# A nanobody across the helical face of an AsnC-family regulator

## How the starting design sits

The target is an AsnC family transcriptional regulator from Paracoccaceae; the stretch modelled here may be one domain of it. The binder is a nanobody, a single antibody domain that reads its target through three loops, CDR1 to CDR3. Residues in both chains are numbered sequentially.

Target sequence: MTICVFIQIRCKPGTTYKVAEDIALREIHSELYSTSGEYDLLMKLYIPSGEDVGKFINEHLLTIPDIERSVTTMTFKAF

Starting binder sequence: QVQLQESGGGLVQAGDSLRLSCTTSGSILRFAALGWFRQAPGEEREFGASIVGDDYTSYADSVKGRFTISRDNAKNTVYLQMNSLKAEDTAVYYCAALEKPKSPYEIGKRYWGQGTQVTVSS

Predicted starting complex, target first:
Amino acid sequence: MTICVFIQIRCKPGTTYKVAEDIALREIHSELYSTSGEYDLLMKLYIPSGEDVGKFINEHLLTIPDIERSVTTMTFKAF
Amino acid sequence: QVQLQESGGGLVQAGDSLRLSCTTSGSILRFAALGWFRQAPGEEREFGASIVGDDYTSYADSVKGRFTISRDNAKNTVYLQMNSLKAEDTAVYYCAALEKPKSPYEIGKRYWGQGTQVTVSS
């Protein structure tokens, strides 16, 4: 069983597409979009139930240069 | 079609250095990103290092400071310089490449090489 997680990512100015391509090479996302507003990327991914979402972020996202911050939204039920 | 050919693997002692090479079958400039992954026996394939464009590099924590990814566009080759090798670096090392997208709304396809064995004895 998996849960759907959304992560909004803010990148250092001018680096959004490089960050997106690094994410894509790693194959860690289900969907990835550039977005307007306070954040630069929106990522959708599926994580097995019981896995530590914080550990995933530390192991995969925090190793990418120029990610300045991220906000994770857990989901509970799809309609 | 796209082919990635790794070379430079082998048996070395802990503390030694090795340089892996991955040569692309066409121009390396067709790729948005290149990288190195590794798979130890009984483990999942894991990210090691990446280079986006010419100089945007990132590394897994386990190799940061010891490994350096670089590219030589004239030779259509991406390199992994591995220093201060440890027994836990023993793995099959795979080259990967992400094709530049054909549309601004897409991400390019990802391709894999065949792998090269690196064995670090203590």

The nanobody lay mainly against one helical stretch of the target, from K18 to R26, and reached a nearby loop at T63 to D66. CDR1 supplied small residues: A32 sat against the target's E21, and A33 against L25. In CDR2, S50 hydrogen-bonded to D22, V52 lay over K18, E21 and D22, and S58 hydrogen-bonded to D22 and R26. Y56 covered K18, P65 and D66, with hydrogen bonds to D66 and to the backbone of P65. In CDR3, L98 nestled against E21 and A24, I107 touched A24, and R110 formed a salt bridge with E27 as well as a hydrogen bond to the backbone of L25. Two framework residues, F37 and F47, rested on R26, F37 also reaching L25.

No binding measurements support what follows: the structures and the outcomes alike are computed predictions. Each candidate was built on the working design, the best so far, and its substitutions were carried forward only if it was predicted to bind better.

## CDR1 and the CDR2 residues over the helix

The first candidate combined A32W/G35L/V52K. In the working design A32 touched E21, V52 covered K18, E21 and D22, and G35 only grazed L25. The A32W/G35L/V52K variant showed far poorer predicted binding, and the model could not place it reliably on the target. Two much larger side chains and a new charge had entered a closely fitted area, which may be why, though the three effects cannot be separated.

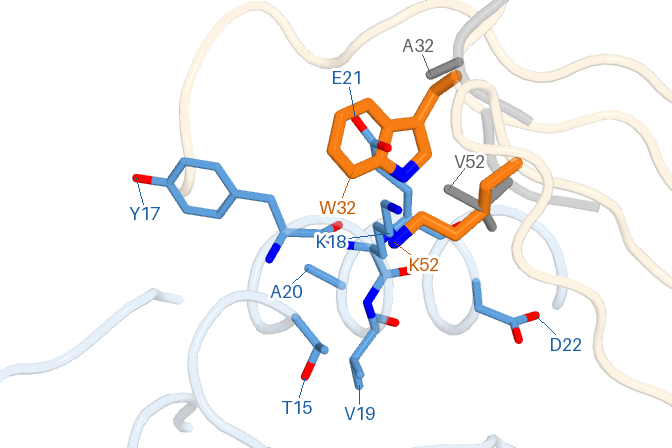
A32W and V52K near the target's E21, K18 and D22, laid onto the working design's pose, with old side chains gray, new ones orange and target residues blue. The close-ups each come from a single predicted structure, whose polar contacts are dashed; the description keeps to bonds found in a majority of the models.

The next candidate carried S50K/Y56N/Y59W. S50 had bonded to D22, Y56 had bridged K18, P65 and D66, and Y59 had skimmed T63. S50K/Y56N/Y59W is worth a look, because it was predicted to impair binding severely, leaving no dependable set of contacts. Losing the aromatic ring at 56 probably hurt, but the other two changes may share the blame.

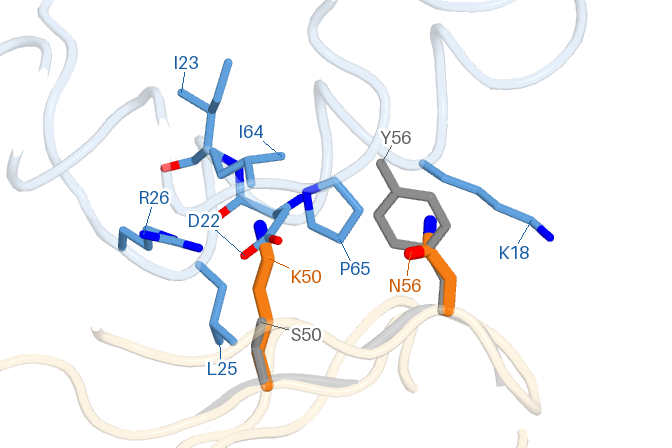
S50K and Y56N, laid onto the working design's pose, near the target's D22, K18, R26 and P65.

S50Y then tested position 50 alone, replacing the small serine that hydrogen-bonded to D22. Set against the working design, the S50Y variant was found to be far inferior in predicted binding, again without a pose to trust. A bulky ring in place of a small polar side chain was probably too large for this spot.

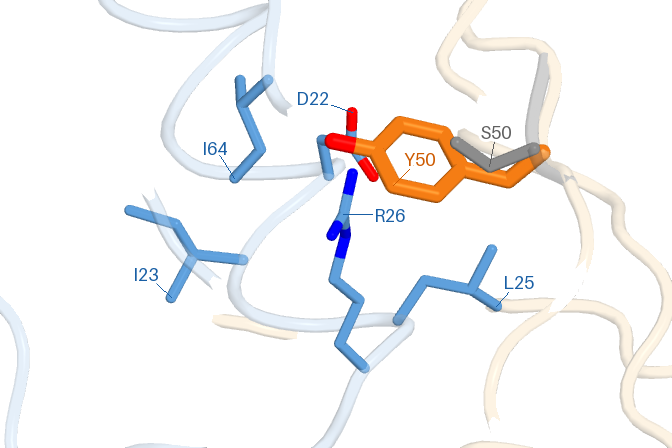
S50Y, laid onto the working design's pose, near the target's D22, L25 and R26.

V52E/Y59D/I107W spread its changes over two loops. V52 lay on K18, E21 and D22, Y59 just reached T63, and I107 rested on A24. Following V52E/Y59D/I107W, the binder was predicted to hold the target far more weakly, and its placement was unreliable. An acid at 52 would sit near the target's own acids, E21 and D22, so repulsion is a plausible contributor, but not an isolated one.

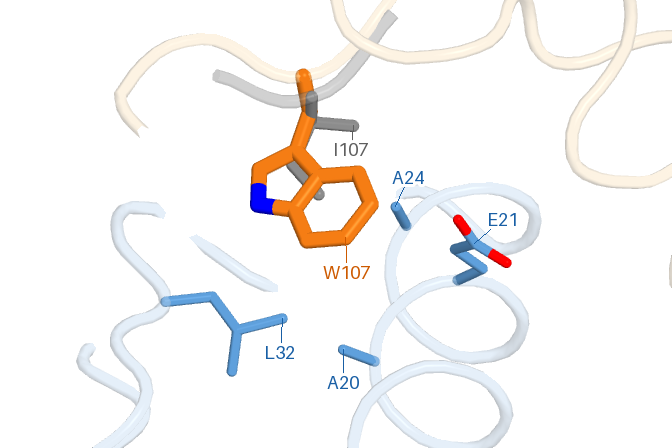
I107W, laid onto the working design's pose, near the target's A24, E21, A20 and L32.

## The tip of CDR2

Y56D changed only the tyrosine that covered K18, P65 and D66 and hydrogen-bonded to D66 and the P65 backbone. Of the two, the working design and the Y56D variant, the better predicted binder was the working design, by a large margin. No reliable interface remained to inspect. Aspartate has no aromatic ring to cover the loop, and its negative charge is a likely poor match for D66.

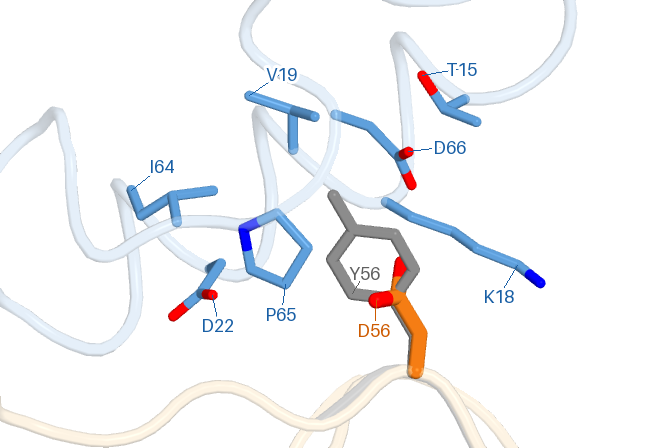
Y56D, laid onto the working design's pose, near the target's K18, P65 and D66.

D55Y altered the neighboring residue, an aspartate that made only slight contact with K18. The D55Y variant showed far poorer predicted binding and no settled position on the target. It gave up a negative charge close to a lysine, but so slight a contact hardly explains so large a loss.

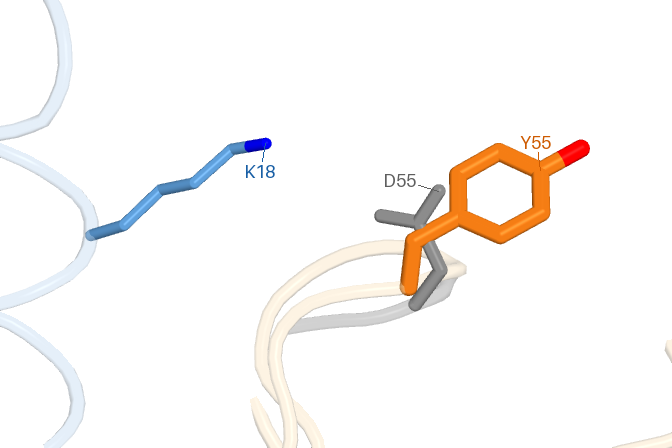
D55Y, laid onto the working design's pose, near the target's K18.

## From CDR1 to the far end of CDR2

A32D/L34F/S58N changed A32, which touched E21; L34, which grazed L25; and S58, which hydrogen-bonded to D22 and R26. A32D/L34F/S58N is worth a look, because it was predicted to impair binding, plainly though less drastically than the candidates before it. Here the model did offer an interface, but a different one: D32 had no lasting contact, F34 brushed L62, and N58 made only light contact with E59 and T63. An acid at 32 would face E21, also an acid, which may have helped push the binder away; the trio does not show which change mattered most.

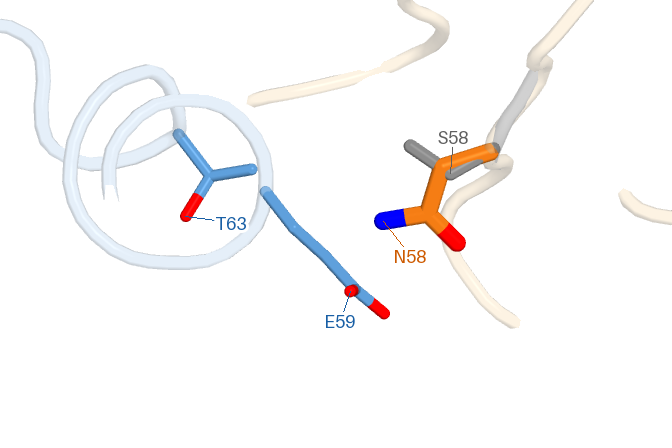
S58N near the target's E59 and T63, with the old binder laid onto the new pose.

V52I/S58N/Y59D returned to CDR2, where V52 covered K18, E21 and D22, S58 bonded to D22 and R26, and Y59 skimmed T63. Set against the working design, this variant was predicted to be far inferior, with no contacts that could be relied on. V52I is a mild change, one greasy side chain for a slightly larger one, so the contacts alone do not say where the loss arose.

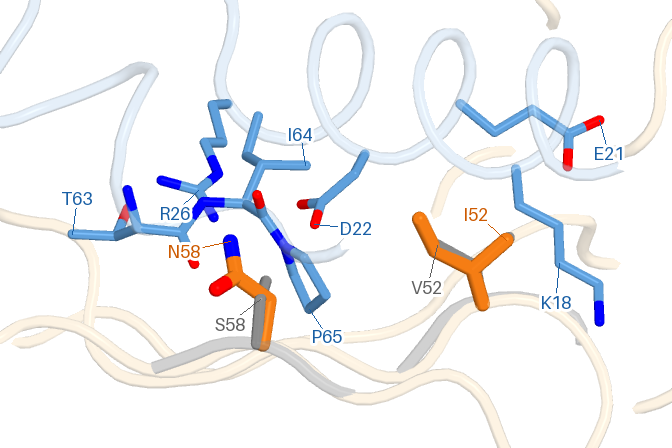
V52I and S58N, laid onto the working design's pose, near the target's K18, E21, D22 and R26.

## Y56 and Y59 one at a time

Y56F was the narrowest test of the tyrosine over K18, P65 and D66: it kept the ring and removed only the hydroxyl. Following Y56F, the binder was predicted to hold the target far more weakly, and the model lost confidence in where it sat. The hydroxyl allowed the side chain to hydrogen-bond to D66 and the P65 backbone, so losing those bonds is the likeliest reason. The ring alone, it seems, was not enough.

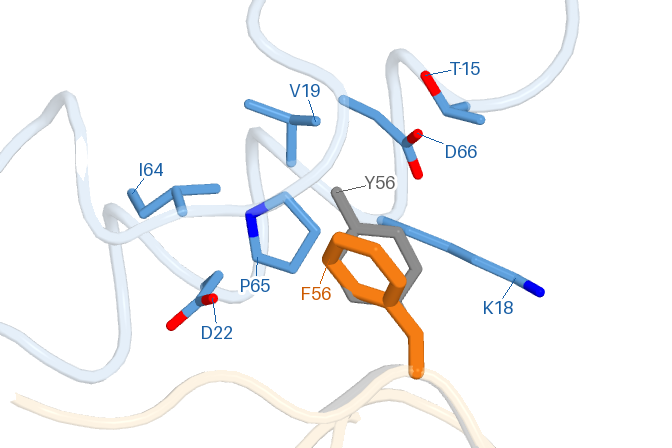
Y56F, laid onto the working design's pose, near the target's K18, P65 and D66.

Y59N replaced a tyrosine that did little more than graze T63. Of the working design and the Y59N variant, the better predicted binder was again the working design, by far, and the variant had no trustworthy pose. The contacts do not account for this.

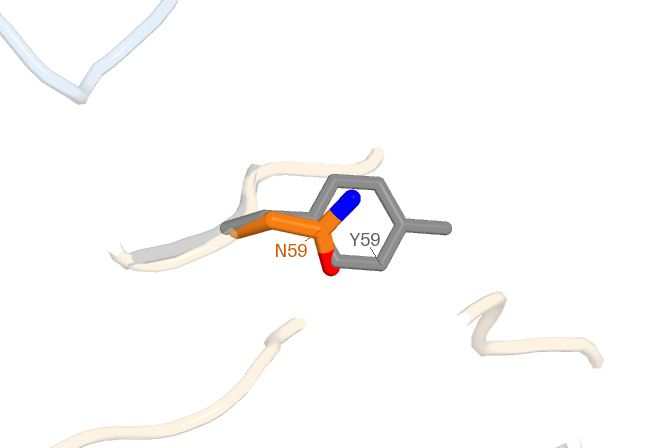
Y59N, laid onto the working design's pose, with no target residue close enough to be drawn.

## The floor of CDR1 and the CDR3 arginine

A33G/G35I/V52D changed A33, which sat against L25; G35, which grazed the same leucine; and V52, over K18, E21 and D22. The A33G/G35I/V52D variant showed far poorer predicted binding, with no clear interface. Aspartate at 52 would again bring a negative charge toward E21 and D22, a plausible fault among three changes.

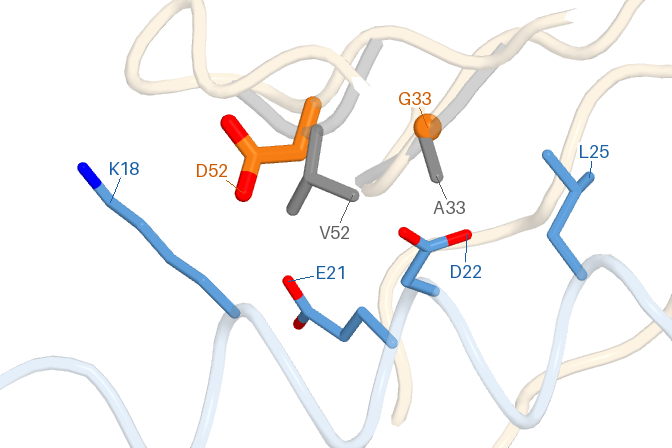
A33G and V52D, laid onto the working design's pose, near the target's L25, K18, E21 and D22.

G35S/Y56K/R110W touched all three loops. G35 grazed L25; Y56 held K18, P65 and D66; R110 paired with E27 and hydrogen-bonded to the L25 backbone. G35S/Y56K/R110W is worth a look, because it was predicted to impair binding severely, and no firm placement emerged. R110W removed the positive charge that answered E27, which probably contributed alongside the loss of Y56.

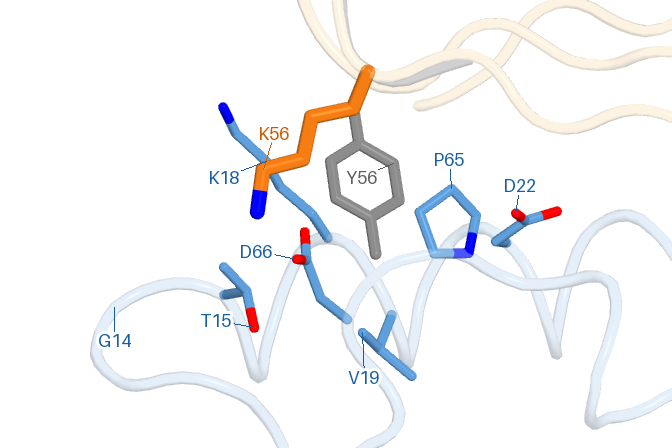
Y56K, laid onto the working design's pose, near the target's K18, P65 and D66.

## CDR2 from position 56 to 59

Y56W/S58N/Y59K changed the tyrosine over K18, P65 and D66, the serine bonded to D22 and R26, and the tyrosine beside T63. Set against the working design, the variant was predicted to be far inferior, with its position on the target unresolved. Tryptophan is aromatic but larger, and lacks tyrosine's hydroxyl; that fits the result of Y56F without isolating the cause.

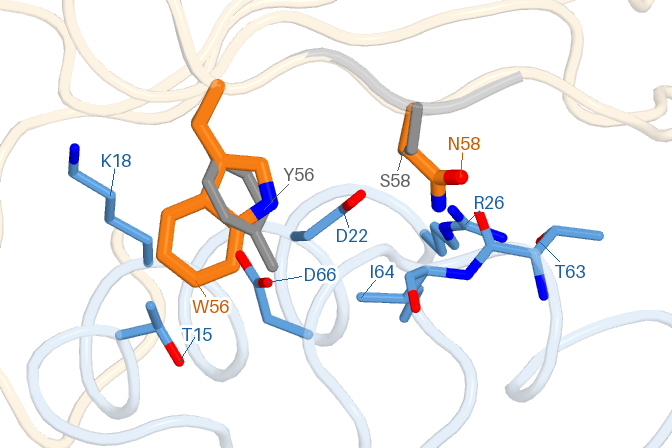
Y56W and S58N, laid onto the working design's pose, near the target's K18, D22, R26 and D66.

Y56G/S58P/Y59R changed the same three positions and their contacts. Following these substitutions, the binder was predicted to hold the target far more weakly, with no usable model of the contacts. Glycine has no side chain to replace the tyrosine, and proline cannot offer serine's hydroxyl, so both sets of hydrogen bonds were probably lost.

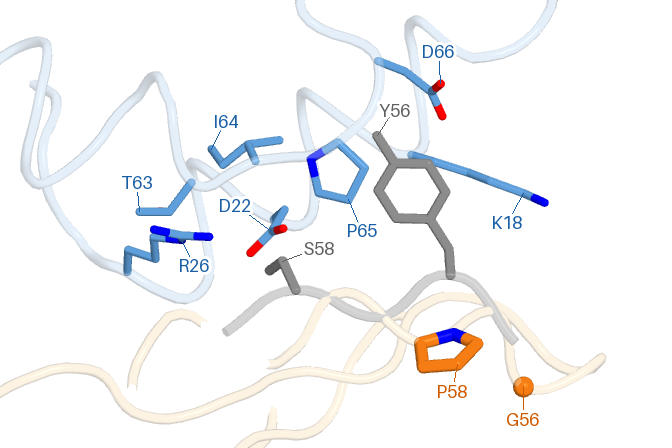
Y56G and S58P, laid onto the working design's pose, near the target's K18, D22, R26, P65 and D66.

Y56P/T57P/Y59F put two prolines side by side, replacing Y56 with its hold on K18, P65 and D66, and T57, which lightly touched P65; Y59 still only skimmed T63. Of the two, the better predicted binder was the working design, by a large margin, and the variant's pose was not credible. Proline restricts the backbone, so the loop may have changed shape as well as losing its tyrosine.

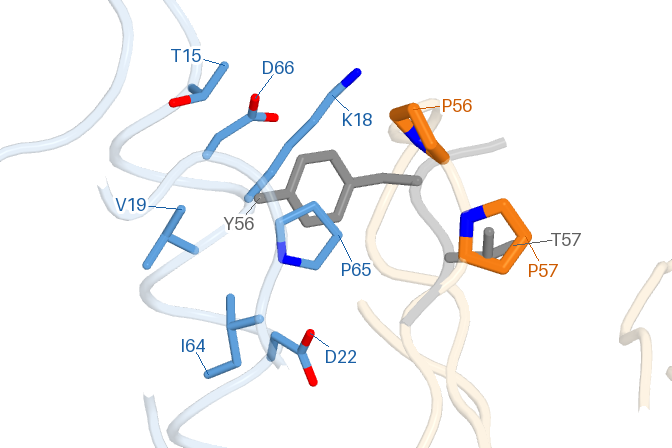
Y56P and T57P, laid onto the working design's pose, near the target's K18, P65 and D66.

## CDR3 against the helix

I107P replaced the isoleucine that rested on A24. The I107P variant showed better predicted binding and became the working design. P107 itself made no lasting contact with the target, so the gain did not come from a new touch at this position; a stiffer loop is one possible reason.

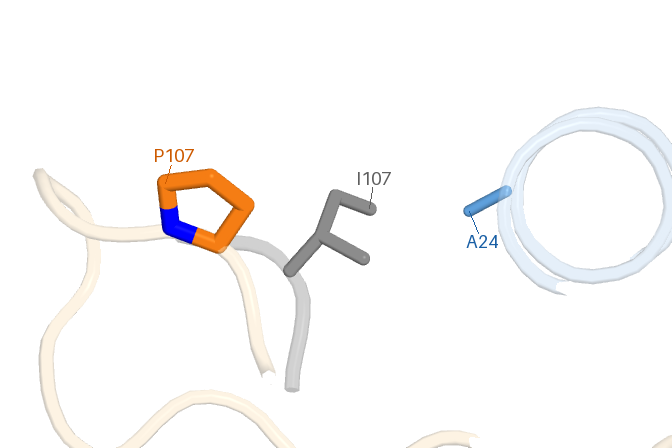
I107P near the target's A24.

A97V enlarged a small CDR3 residue that only grazed L25. A97V is worth a look, because it was not predicted to move binding noticeably; the working design kept its alanine. V97 grazed L25 just as lightly, in keeping with so small a change in a greasy side chain.

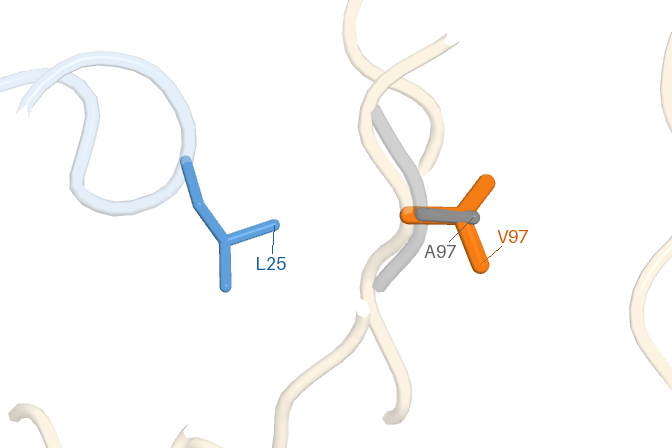
A97V near the target's L25.

## All three loops again

L34Y/G35W/Y56N changed two CDR1 residues that grazed L25, together with Y56 and its contacts to K18, P65 and D66. Set against the working design, now carrying P107, the variant was predicted to be far inferior, and no reliable pose came with it. Asparagine is polar but has no ring to cover the loop, a likely part of the loss, though the larger CDR1 residues may have added to it.

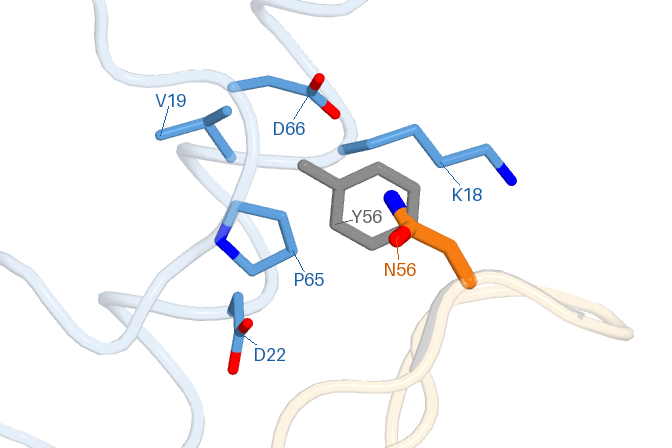
Y56N, laid onto the working design's pose, near the target's K18, D22, P65 and D66.

Y59R/P101R/E106S changed Y59, which skimmed T63, and two CDR3 residues, P101 and E106, that had no lasting contact. Following Y59R/P101R/E106S, the binder was predicted to hold the target more strongly, and all three substitutions were carried forward. R59 still only skimmed T63, R101 came lightly near E21, S106 touched nothing, and the neighboring Y105 now lay against the target's Y33. Arginine near an acid and one aromatic residue against another are both favorable pairings, but the three changes came together and none can be credited alone.

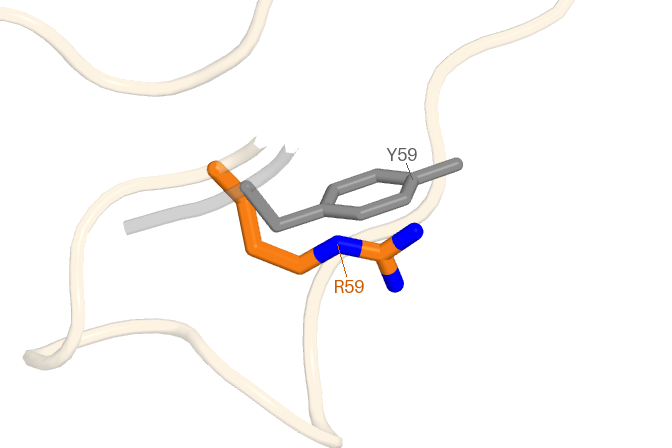
Y59R, with no target residue close enough to be drawn.

## The finished design

The best design of the run was this last one, carrying I107P/Y59R/P101R/E106S. It was predicted to bind far better than the start, though its modelled interface is only moderately certain.

Final binder sequence: QVQLQESGGGLVQAGDSLRLSCTTSGSILRFAALGWFRQAPGEEREFGASIVGDDYTSRADSVKGRFTISRDNAKNTVYLQMNSLKAEDTAVYYCAALEKRKSPYSPGKRYWGQGTQVTVSS

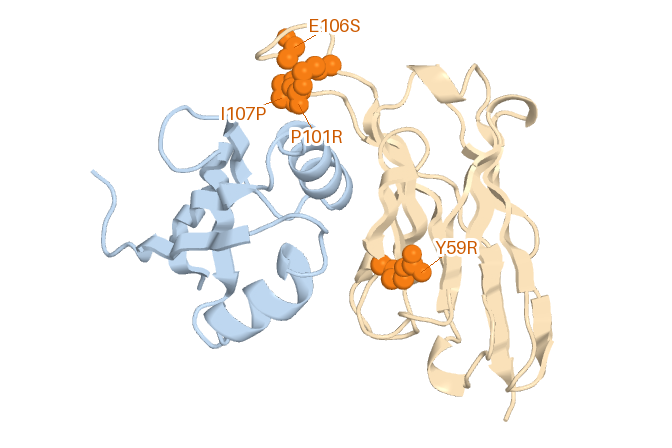
The whole final complex, target pale blue and binder pale orange, with the side chains that differ from the start as orange spheres.

## What this target wants from a binder

The predictions favor keeping the original core and adjusting its margins. Y56 is the clearest case. Every replacement tried there went with a large predicted loss, and Y56F and Y56D did so alone. The position seems to need both an aromatic ring, to cover K18, P65 and D66, and a hydroxyl, to hydrogen-bond with the loop.

Position 50 favors a small polar residue facing D22: tyrosine failed alone, and lysine failed in company. S58, bonded to D22 and R26, is best left as serine, and V52 as valine, above all not as an acid near E21 and D22; both lessons rest on combined substitutions. The same doubt applies to CDR1, where small residues at 32, 33 and 35 suit the close approach to E21 and L25. In CDR3, R110 supplies a positive charge for E27, and its one replacement, also in a combination, did badly.

The more adaptable ground lies in CDR3. Proline was favored at 107, valine made no difference at 97, and arginine at 101 with serine at 106 belonged to a favorable set. Position 59 calls for care: asparagine failed alone, while arginine appeared in both a losing and a winning combination, so its value depends on context or on its partners. D55 also deserves caution, since its single replacement was costly for reasons the contacts do not reveal.

What the predictions warn against is bulk where the fit is close, negative charge facing the helix's acids, and any trade of Y56 for a residue that lacks its ring or its hydroxyl.